Side-chain changes in a minibinder against a Bacteroidota gliding motility-associated protein

The target was a gliding motility-associated C-terminal domain-containing protein from unclassified Bacteroidota, possibly a single domain of it, with the sequence: MDEDVRVTICPTTLFVPNAFTPNGDGLNDVFKPVGIRVSDYRFQVYDKWGKLSFDTNNFDEGWQGAEYPADVYYYWITYTDSDGGSQSQKGTVQLLR

The starting design was a minibinder of 94 residues: QNNLPSKRTLRKAEPVLTAIREKFRRKMKKNEGNLEKKRRLHEKYEAKFIKAARKYGFPNFTFIDDEDDEEEKFVDAMIQMHVLITLIRDRIAQ

This is the structural model for those sequences.
Amino acid sequence: MDEDVRVTICPTTLFVPNAFTPNGDGLNDVFKPVGIRVSDYRFQVYDKWGKLSFDTNNFDEGWQGAEYPADVYYYWITYTDSDGGSQSQKGTVQLLR
Amino acid sequence: QNNLPSKRTLRKAEPVLTAIREKFRRKMKKNEGNLEKKRRLHEKYEAKFIKAARKYGFPNFTFIDDEDDEEEKFVDAMIQMHVLITLIRDRIAQ
């Protein structure tokens, strides 16, 4: 009795770089999560004083960091996984010049 | 399972919570380099924010403290404050 069983749907996983160099050379100029598209996406970046530096719900949009000093910034990502659960990721990113 | 406060209450809550958050940021910037003072300010302003949130109908609001680094603790608290404020702003706009 061999039944084709259910596909186990793995949760989506977003990889977030820990640094970027927005110097206009075409390499690492934009900071954004990398991975398979997710639902109900929100991506925010804050400076070390808790001031919002970037906010988007567009999975394809990233933070260019223009006019921001080289420093450590804090990101927060929320989204809905394939099971319908709310997920979040947080961490830091180094803006390098 | 609590009902959210009325729009009228939320319109009163938003500027109070925003002001507490902004003052917290200013005090932390002013005391950069004084770790002991920053810890006391952090405790004080979390308590102020919780008290205000409860007054305006969020009795279960609390801060999740899962960071060990003091700078990360501060930014994490600021983000959590902003999450509540954004919820309030979105409800006012509906």

The site on the target comprised a strand surface, including Y46, Y74, W76 and K90, and a neighbouring loop running from D47 to L52. The binder's first helix met the loop, where R21 and R25 hydrogen-bonded to the target backbone and R25, K29 and E32 lay against target W49. Its third helix covered the strands, placing V75 against target K48 and Y74, I79 against Y46 and W76, and H82 against Y46 and L52. Binder D66, E67 and D76 formed salt bridges with target K90.

All structures and effects on binding described here were computed, and none was measured. Each variant was compared with its parent, the best design up to that point, and changes always refer to binder residues.

The change D76F, in the third helix, was predicted to stabilize the complex. The aspartate had paired with target K90, whereas the phenylalanine packed against target Y74, W76, K90 and G91, and binder Q80 also came to rest on target W76. A ring probably suited this patch because it could cover aromatic surface and the aliphatic stem of the lysine, while other acidic residues remained nearby to meet the charge. This variant became the parent.

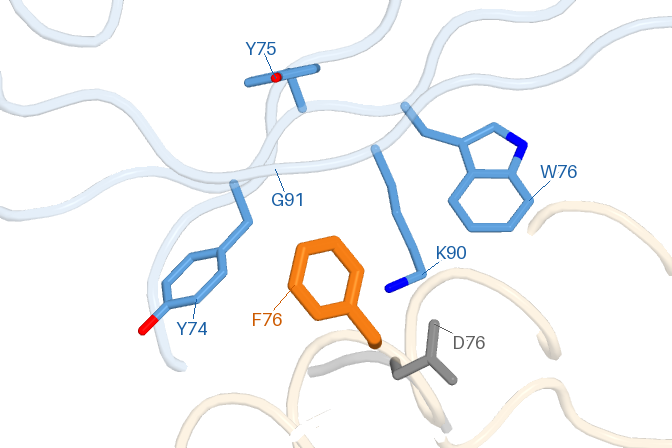
D76F is shown with target Y74, W76, K90 and G91, with the old side chain in gray, the new one in orange and target residues in blue. These views use one predicted model apiece and draw its polar contacts as dashes; the text follows the consensus of the predictions, so the two can differ.

With V75F, one residue earlier in the helix, the modelled interaction became much weaker. The phenylalanine kept the valine's contacts with target K48 and Y74 and also reached G50. Despite some gains elsewhere, binder R25 lost its hydrogen bonds to the backbone of target W49 and G50, and binder E72 left target Y74. The larger side chain appeared to be accommodated at the expense of its neighbours, and V75 was retained.

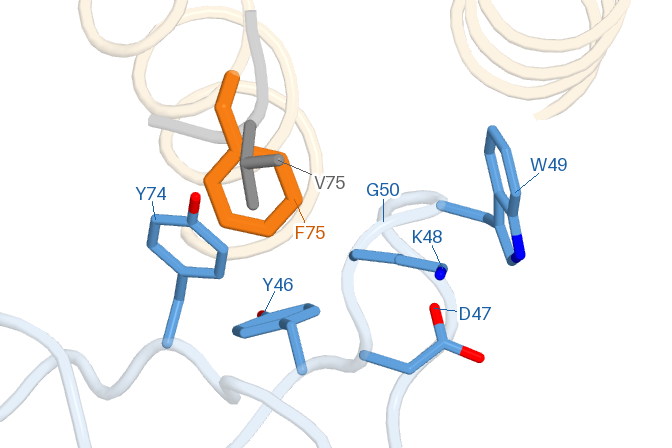
V75F is shown beside target K48, W49, G50 and Y74.

I79E was predicted to be severely damaging. The isoleucine had sat against target Y46 and W76 in the middle of the third helix's binding face, and with glutamate there the binder could not be placed reliably. A likely cause was the cost of stripping water from a carboxylate to set it among aromatic rings.

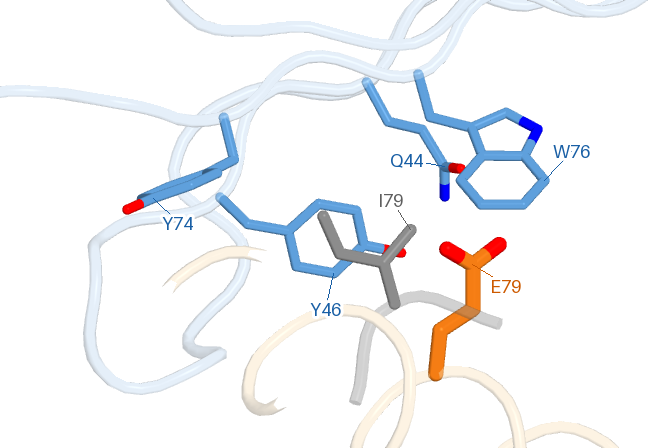
I79E is shown with target Y46, Y74 and W76.

The substitution V75L was also predicted to destabilize the complex greatly. Where valine had fitted against target K48 and Y74, leucine yielded no dependable binding geometry. Since both residues are hydrophobic, the result suggested a requirement for shape, with leucine reaching farther from the helix and branching at a different carbon.

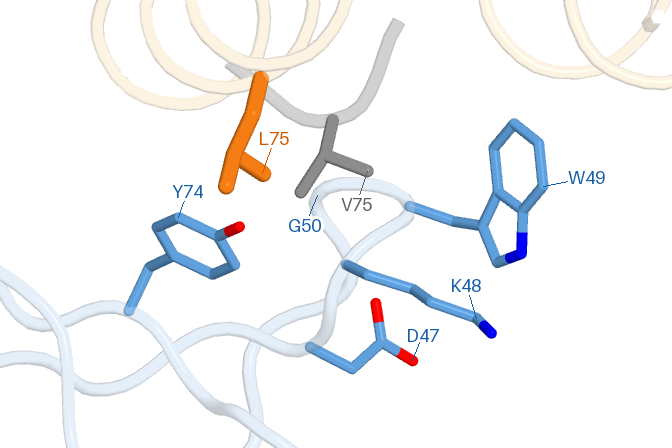
V75L is shown between target K48 and Y74.

K29Q/I79V left the modelled interaction about as strong as before. Glutamine in the first helix lay against target W49 as the lysine had, and valine preserved the isoleucine's contacts with target Y46 and W76, although binder R25 lost its hydrogen bond to target G50. In this pairing, a smaller branched hydrocarbon seemed adequate at position 79. Neither change was carried forward.

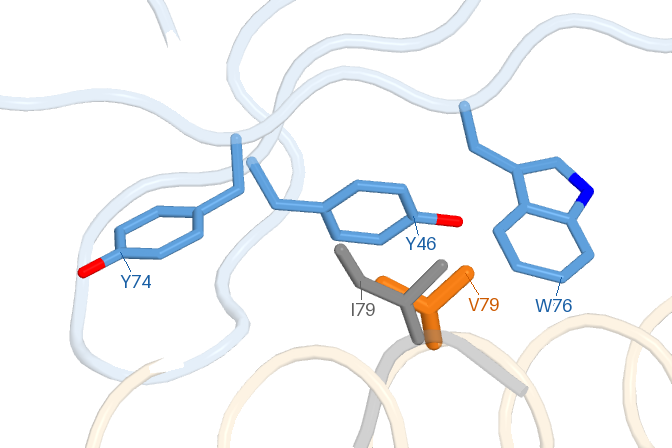
The I79V change of this pair is shown with target Y46, Y74 and W76.

The pair R26A/P59L was predicted to be advantageous. Neither position 26, in the first helix, nor position 59, in a loop, touched the target consistently before or after the change, so the contacts did not explain the gain. Alanine favors helices and replacing proline frees the backbone, which made an effect on the binder's own fold conceivable. The two contributions could not be separated, and both changes entered the new parent.

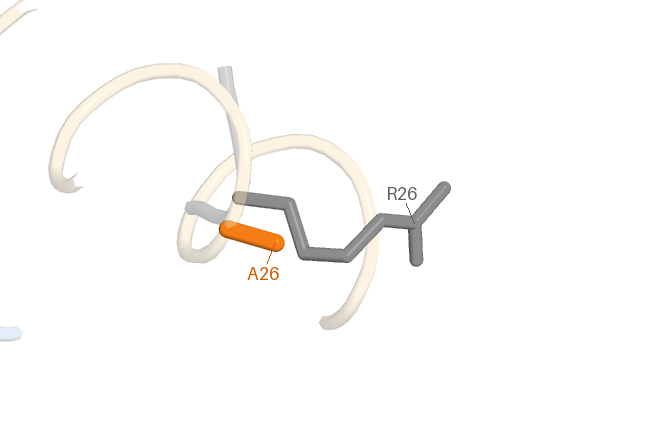
R26A is shown, with no target residue near enough to be drawn.

Under K29E/V75G, the modelled interaction weakened sharply. Glutamate still lay against target W49, but glycine lost the valine's contact with target K48 and only grazed Y74. Binder I79 picked up target Y74, while binder E32 and F74 lost W49 and R25 lost its hydrogen bond to G50. Removing the valine plausibly left a gap and loosened the helix, although the charge reversal at position 29 may have contributed. The parent was unchanged.

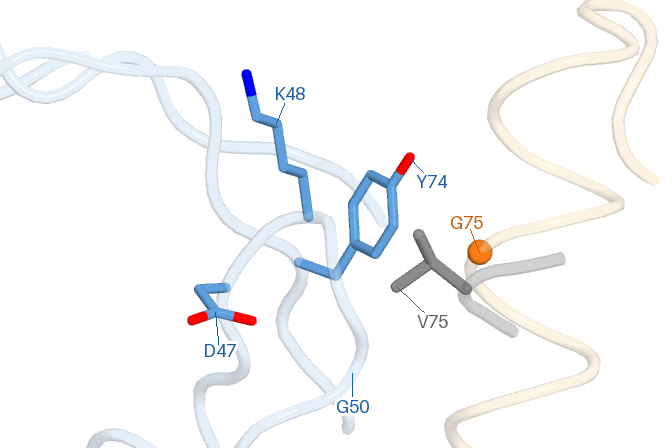
The V75G change of this pair is shown near target K48, G50 and Y74.

I50L, in the second helix, made the modelled interaction stronger. Neither residue had a persistent contact with the target, but the interface shifted. Binder R25 now packed against target G50 and K51, giving up its packing on W49 and its hydrogen bond to G50. Binder F74 also left W49, and I79 extended its contacts to target Y74. An altered fit among the binder's helices may have adjusted how they met the site, and this variant became the parent.

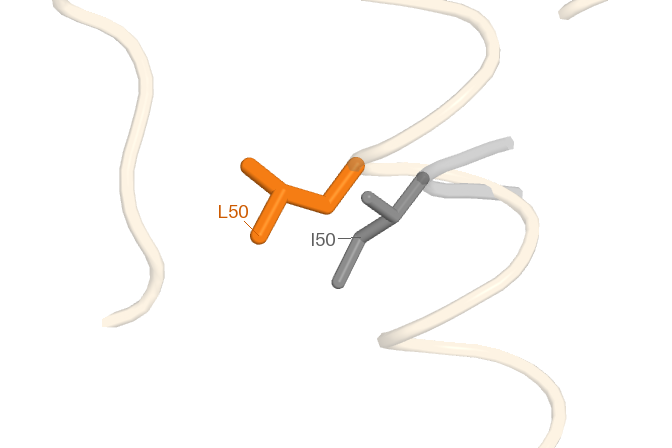
I50L is shown, with no target residue within drawing range.

V75Y was predicted to be highly damaging. Tyrosine touched target K48 and Y74, just as valine had, but binder E72 lost target Y74 and binder M78 lost target G50. These residues lay one helical turn to either side of position 75, suggesting that the bulky ring prevented this stretch from seating closely.

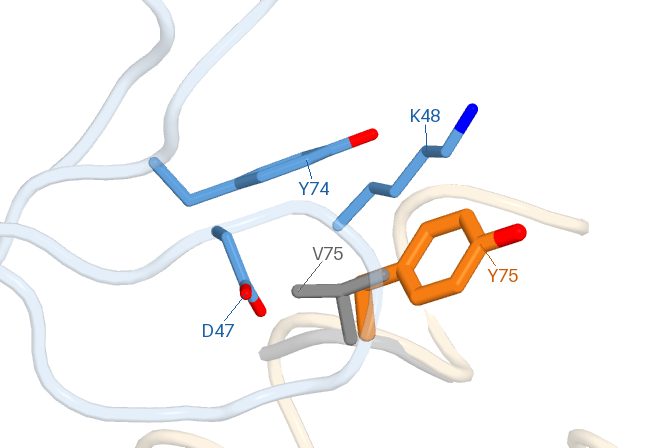
V75Y is shown next to target D47, K48 and Y74.

Replacing the aromatic ring through F76L gave a far weaker modelled interaction. Leucine remained against target W76 and K90 but did not reach Y74 or G91. Binder R25 and F74 returned to packing on target W49, while R25 gave up its packing on G50 and K51 and I79 lost target Y74. A shorter, branched side chain apparently could not span the patch that phenylalanine covered, so F76 was kept.

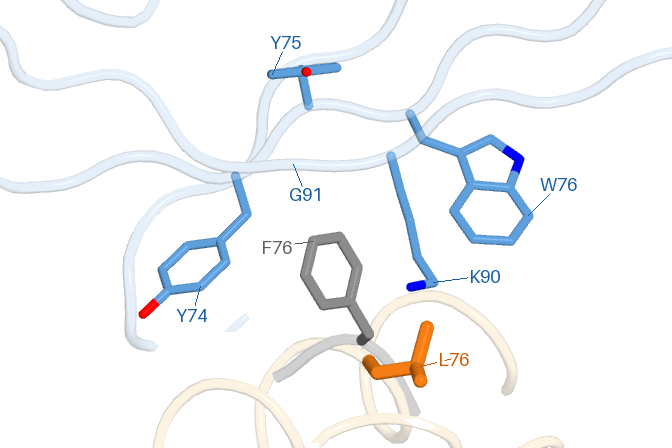
F76L is shown against target Y74, W76, K90 and G91.

K29R was predicted to be tolerated, with no clear gain or loss. Arginine rested on target W49 as lysine had. Together with the earlier glutamine and glutamate, which also kept this contact, it suggested that various long side chains could lie along the indole ring. The parent retained lysine.

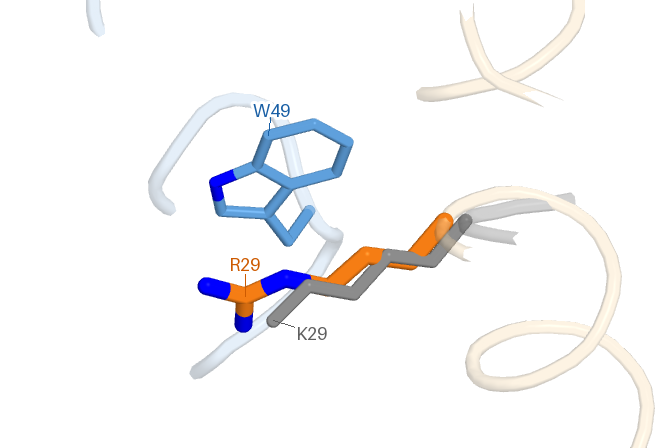
K29R is shown alongside target W49.

The F76M variant was predicted to destabilize the complex, though less severely than F76L. Methionine reached the same target residues as phenylalanine, namely Y74, W76, K90 and G91. The identity of the contacts therefore did not account for the loss, but a flexible chain may have covered them less effectively than a flat, rigid ring.

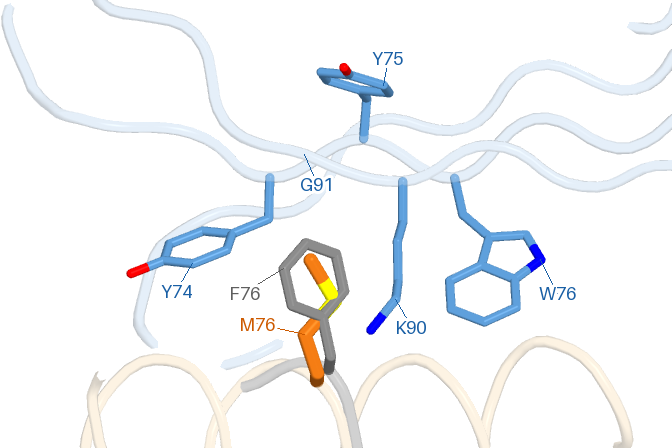
F76M is shown with target Y74, W76, K90 and G91.

I64V made no appreciable difference to the modelled interaction. Both side chains at this loop position only brushed target K90, so removing a methyl group presumably cost little. The change was not adopted.

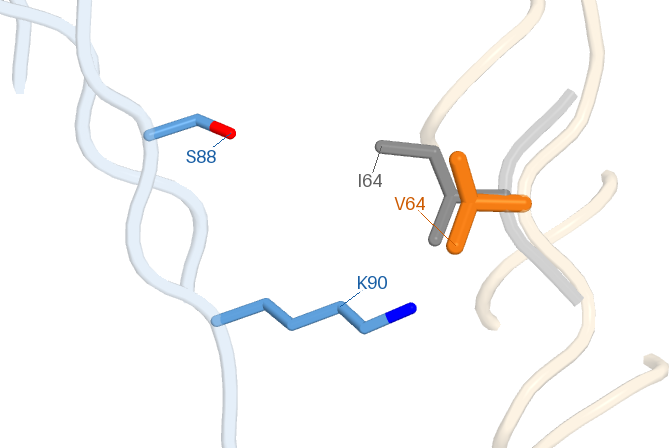
I64V is shown near target S88 and K90.

With F76Y, the modelled interaction became weaker. Tyrosine kept the ring's packing on target Y74, W76, K90 and G91 and added a hydrogen bond to the G91 backbone, while a hydrogen bond between binder T86 and target Q44 disappeared. The new bond may not have repaid the cost of removing the hydroxyl from water, or it may have drawn the helix slightly out of position. Phenylalanine stayed in the parent.

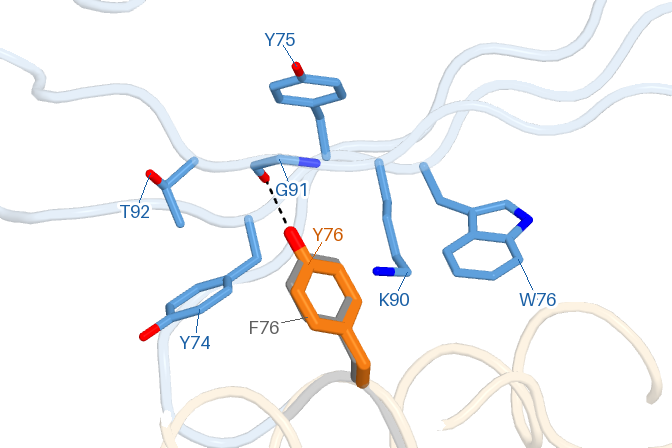
F76Y is shown with target Y74, W76, K90, G91 and T92.

The combination E72T/I79D was predicted to destabilize the complex severely. In the parent, E72 had packed on target Y74, and I79 on target Y46, Y74 and W76, but the variant had no reliable bound arrangement. An acid at position 79 was a plausible cause, given the result with I79E, although the effect of the threonine was not isolated.

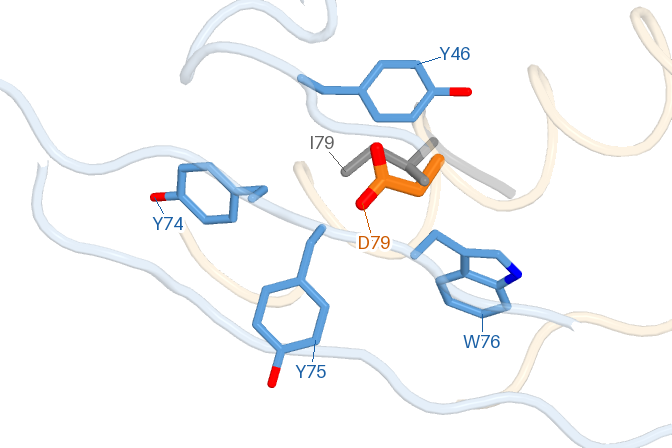
The I79D change is shown with target Y46, Y74 and W76, with the variant superimposed on the parent's pose.

V75D weakened the modelled interaction substantially. Aspartate packed on target Y74 and hydrogen-bonded to it, but lost the valine's contact with K48, despite that residue's opposite charge. Binder E72, M78 and R25 lost their packing on target Y74, G50 and K51, respectively, while I64 moved against target W76 and K90. A side chain of roughly valine's size was thus insufficient, probably because this position also needed to be nonpolar.

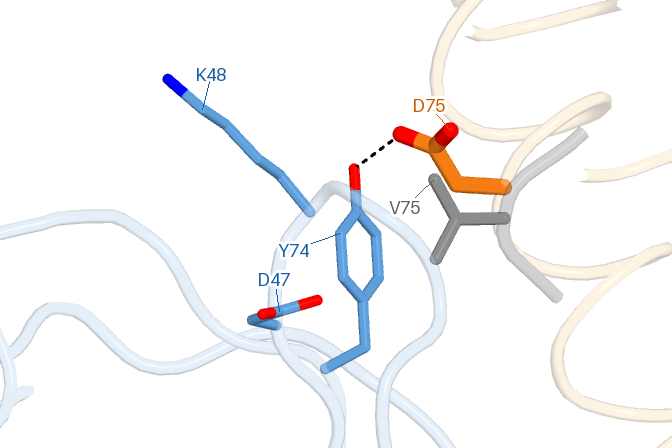
V75D is shown beside target D47, K48 and Y74.

E72A/F76K was predicted to be very damaging. The pair removed both the glutamate that had lain on target Y74 and the ring that had covered Y74, W76, K90 and G91, and no trustworthy pose emerged. Lysine at position 76 would have brought a positive charge close to target K90, though the loss could not be assigned to either change alone.

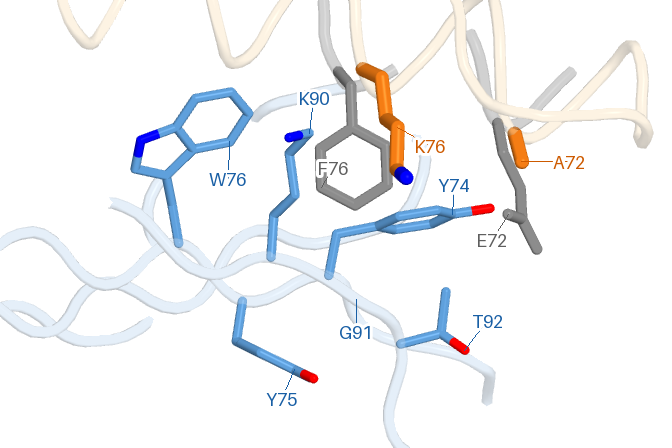
F76K and E72A are shown with target Y74, W76, K90 and G91.

For V75G/F76D, the modelled interaction was again far weaker, and the binder's position on the target was uncertain. The pair removed adjacent hydrophobic side chains that together had covered target K48, Y74, W76, K90 and G91. Aspartate at position 76 had been compatible with a bound pose in the starting design, and glycine at position 75 in an earlier variant, so their combination may have left too little packing to hold the helix.

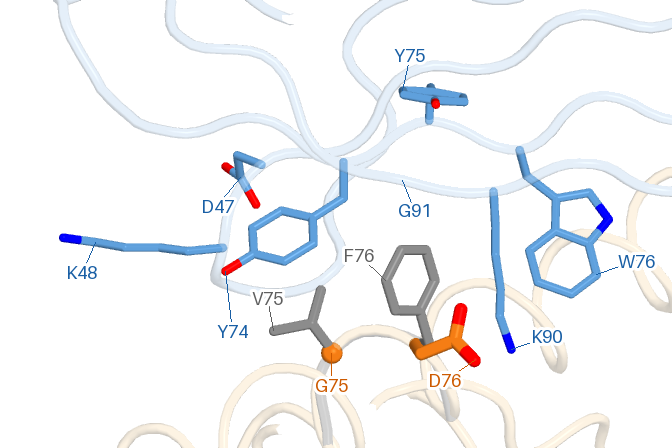
F76D and V75G are shown with target K48, Y74, W76 and K90, with the variant overlaid on the parent's pose.

The best design overall was therefore R26A/I50L/P59L/D76F, with the sequence: QNNLPSKRTLRKAEPVLTAIREKFRAKMKKNEGNLEKKRRLHEKYEAKFLKAARKYGFLNFTFIDDEDDEEEKFVFAMIQMHVLITLIRDRIAQ

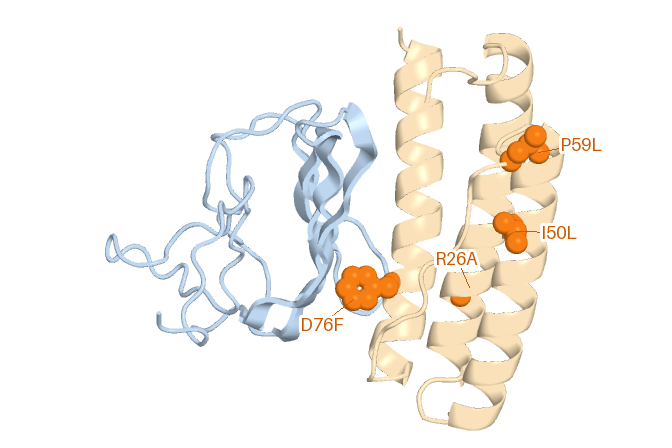
The whole final complex is shown with the target in pale blue, the binder in pale orange and the side chains that differ from the start as orange spheres.

Its modelled interaction was much stronger than that of the starting design, and its interface was predicted with confidence. Of the retained changes, only F76 touched the target consistently. The far end of the third helix also made a hydrogen bond from binder T86 to target Q44 and a salt bridge from binder D90 to target R42.

Taken together, the predictions favored a closely fitted hydrophobic helix face over target Y46, Y74 and W76, carried by binder positions 75, 76 and 79. Position 75 called for the compact, nonpolar valine against target K48 and Y74. Position 76 was best served by phenylalanine, ahead of tyrosine, methionine and especially leucine. Position 79 suited a branched hydrocarbon, either isoleucine or, in the one pairing tested, valine. Around this core, the favored design kept binder R21 and R25 on the target's loop backbone, a long side chain at position 29 on target W49, H82 on target Y46, and D66 and E67 beside target K90, while positions away from the site offered further predicted gains. The predictions argued against charged residues in the core, against enlarging or removing the side chain at position 75, and against trading close nonpolar packing for an extra hydrogen bond or salt bridge.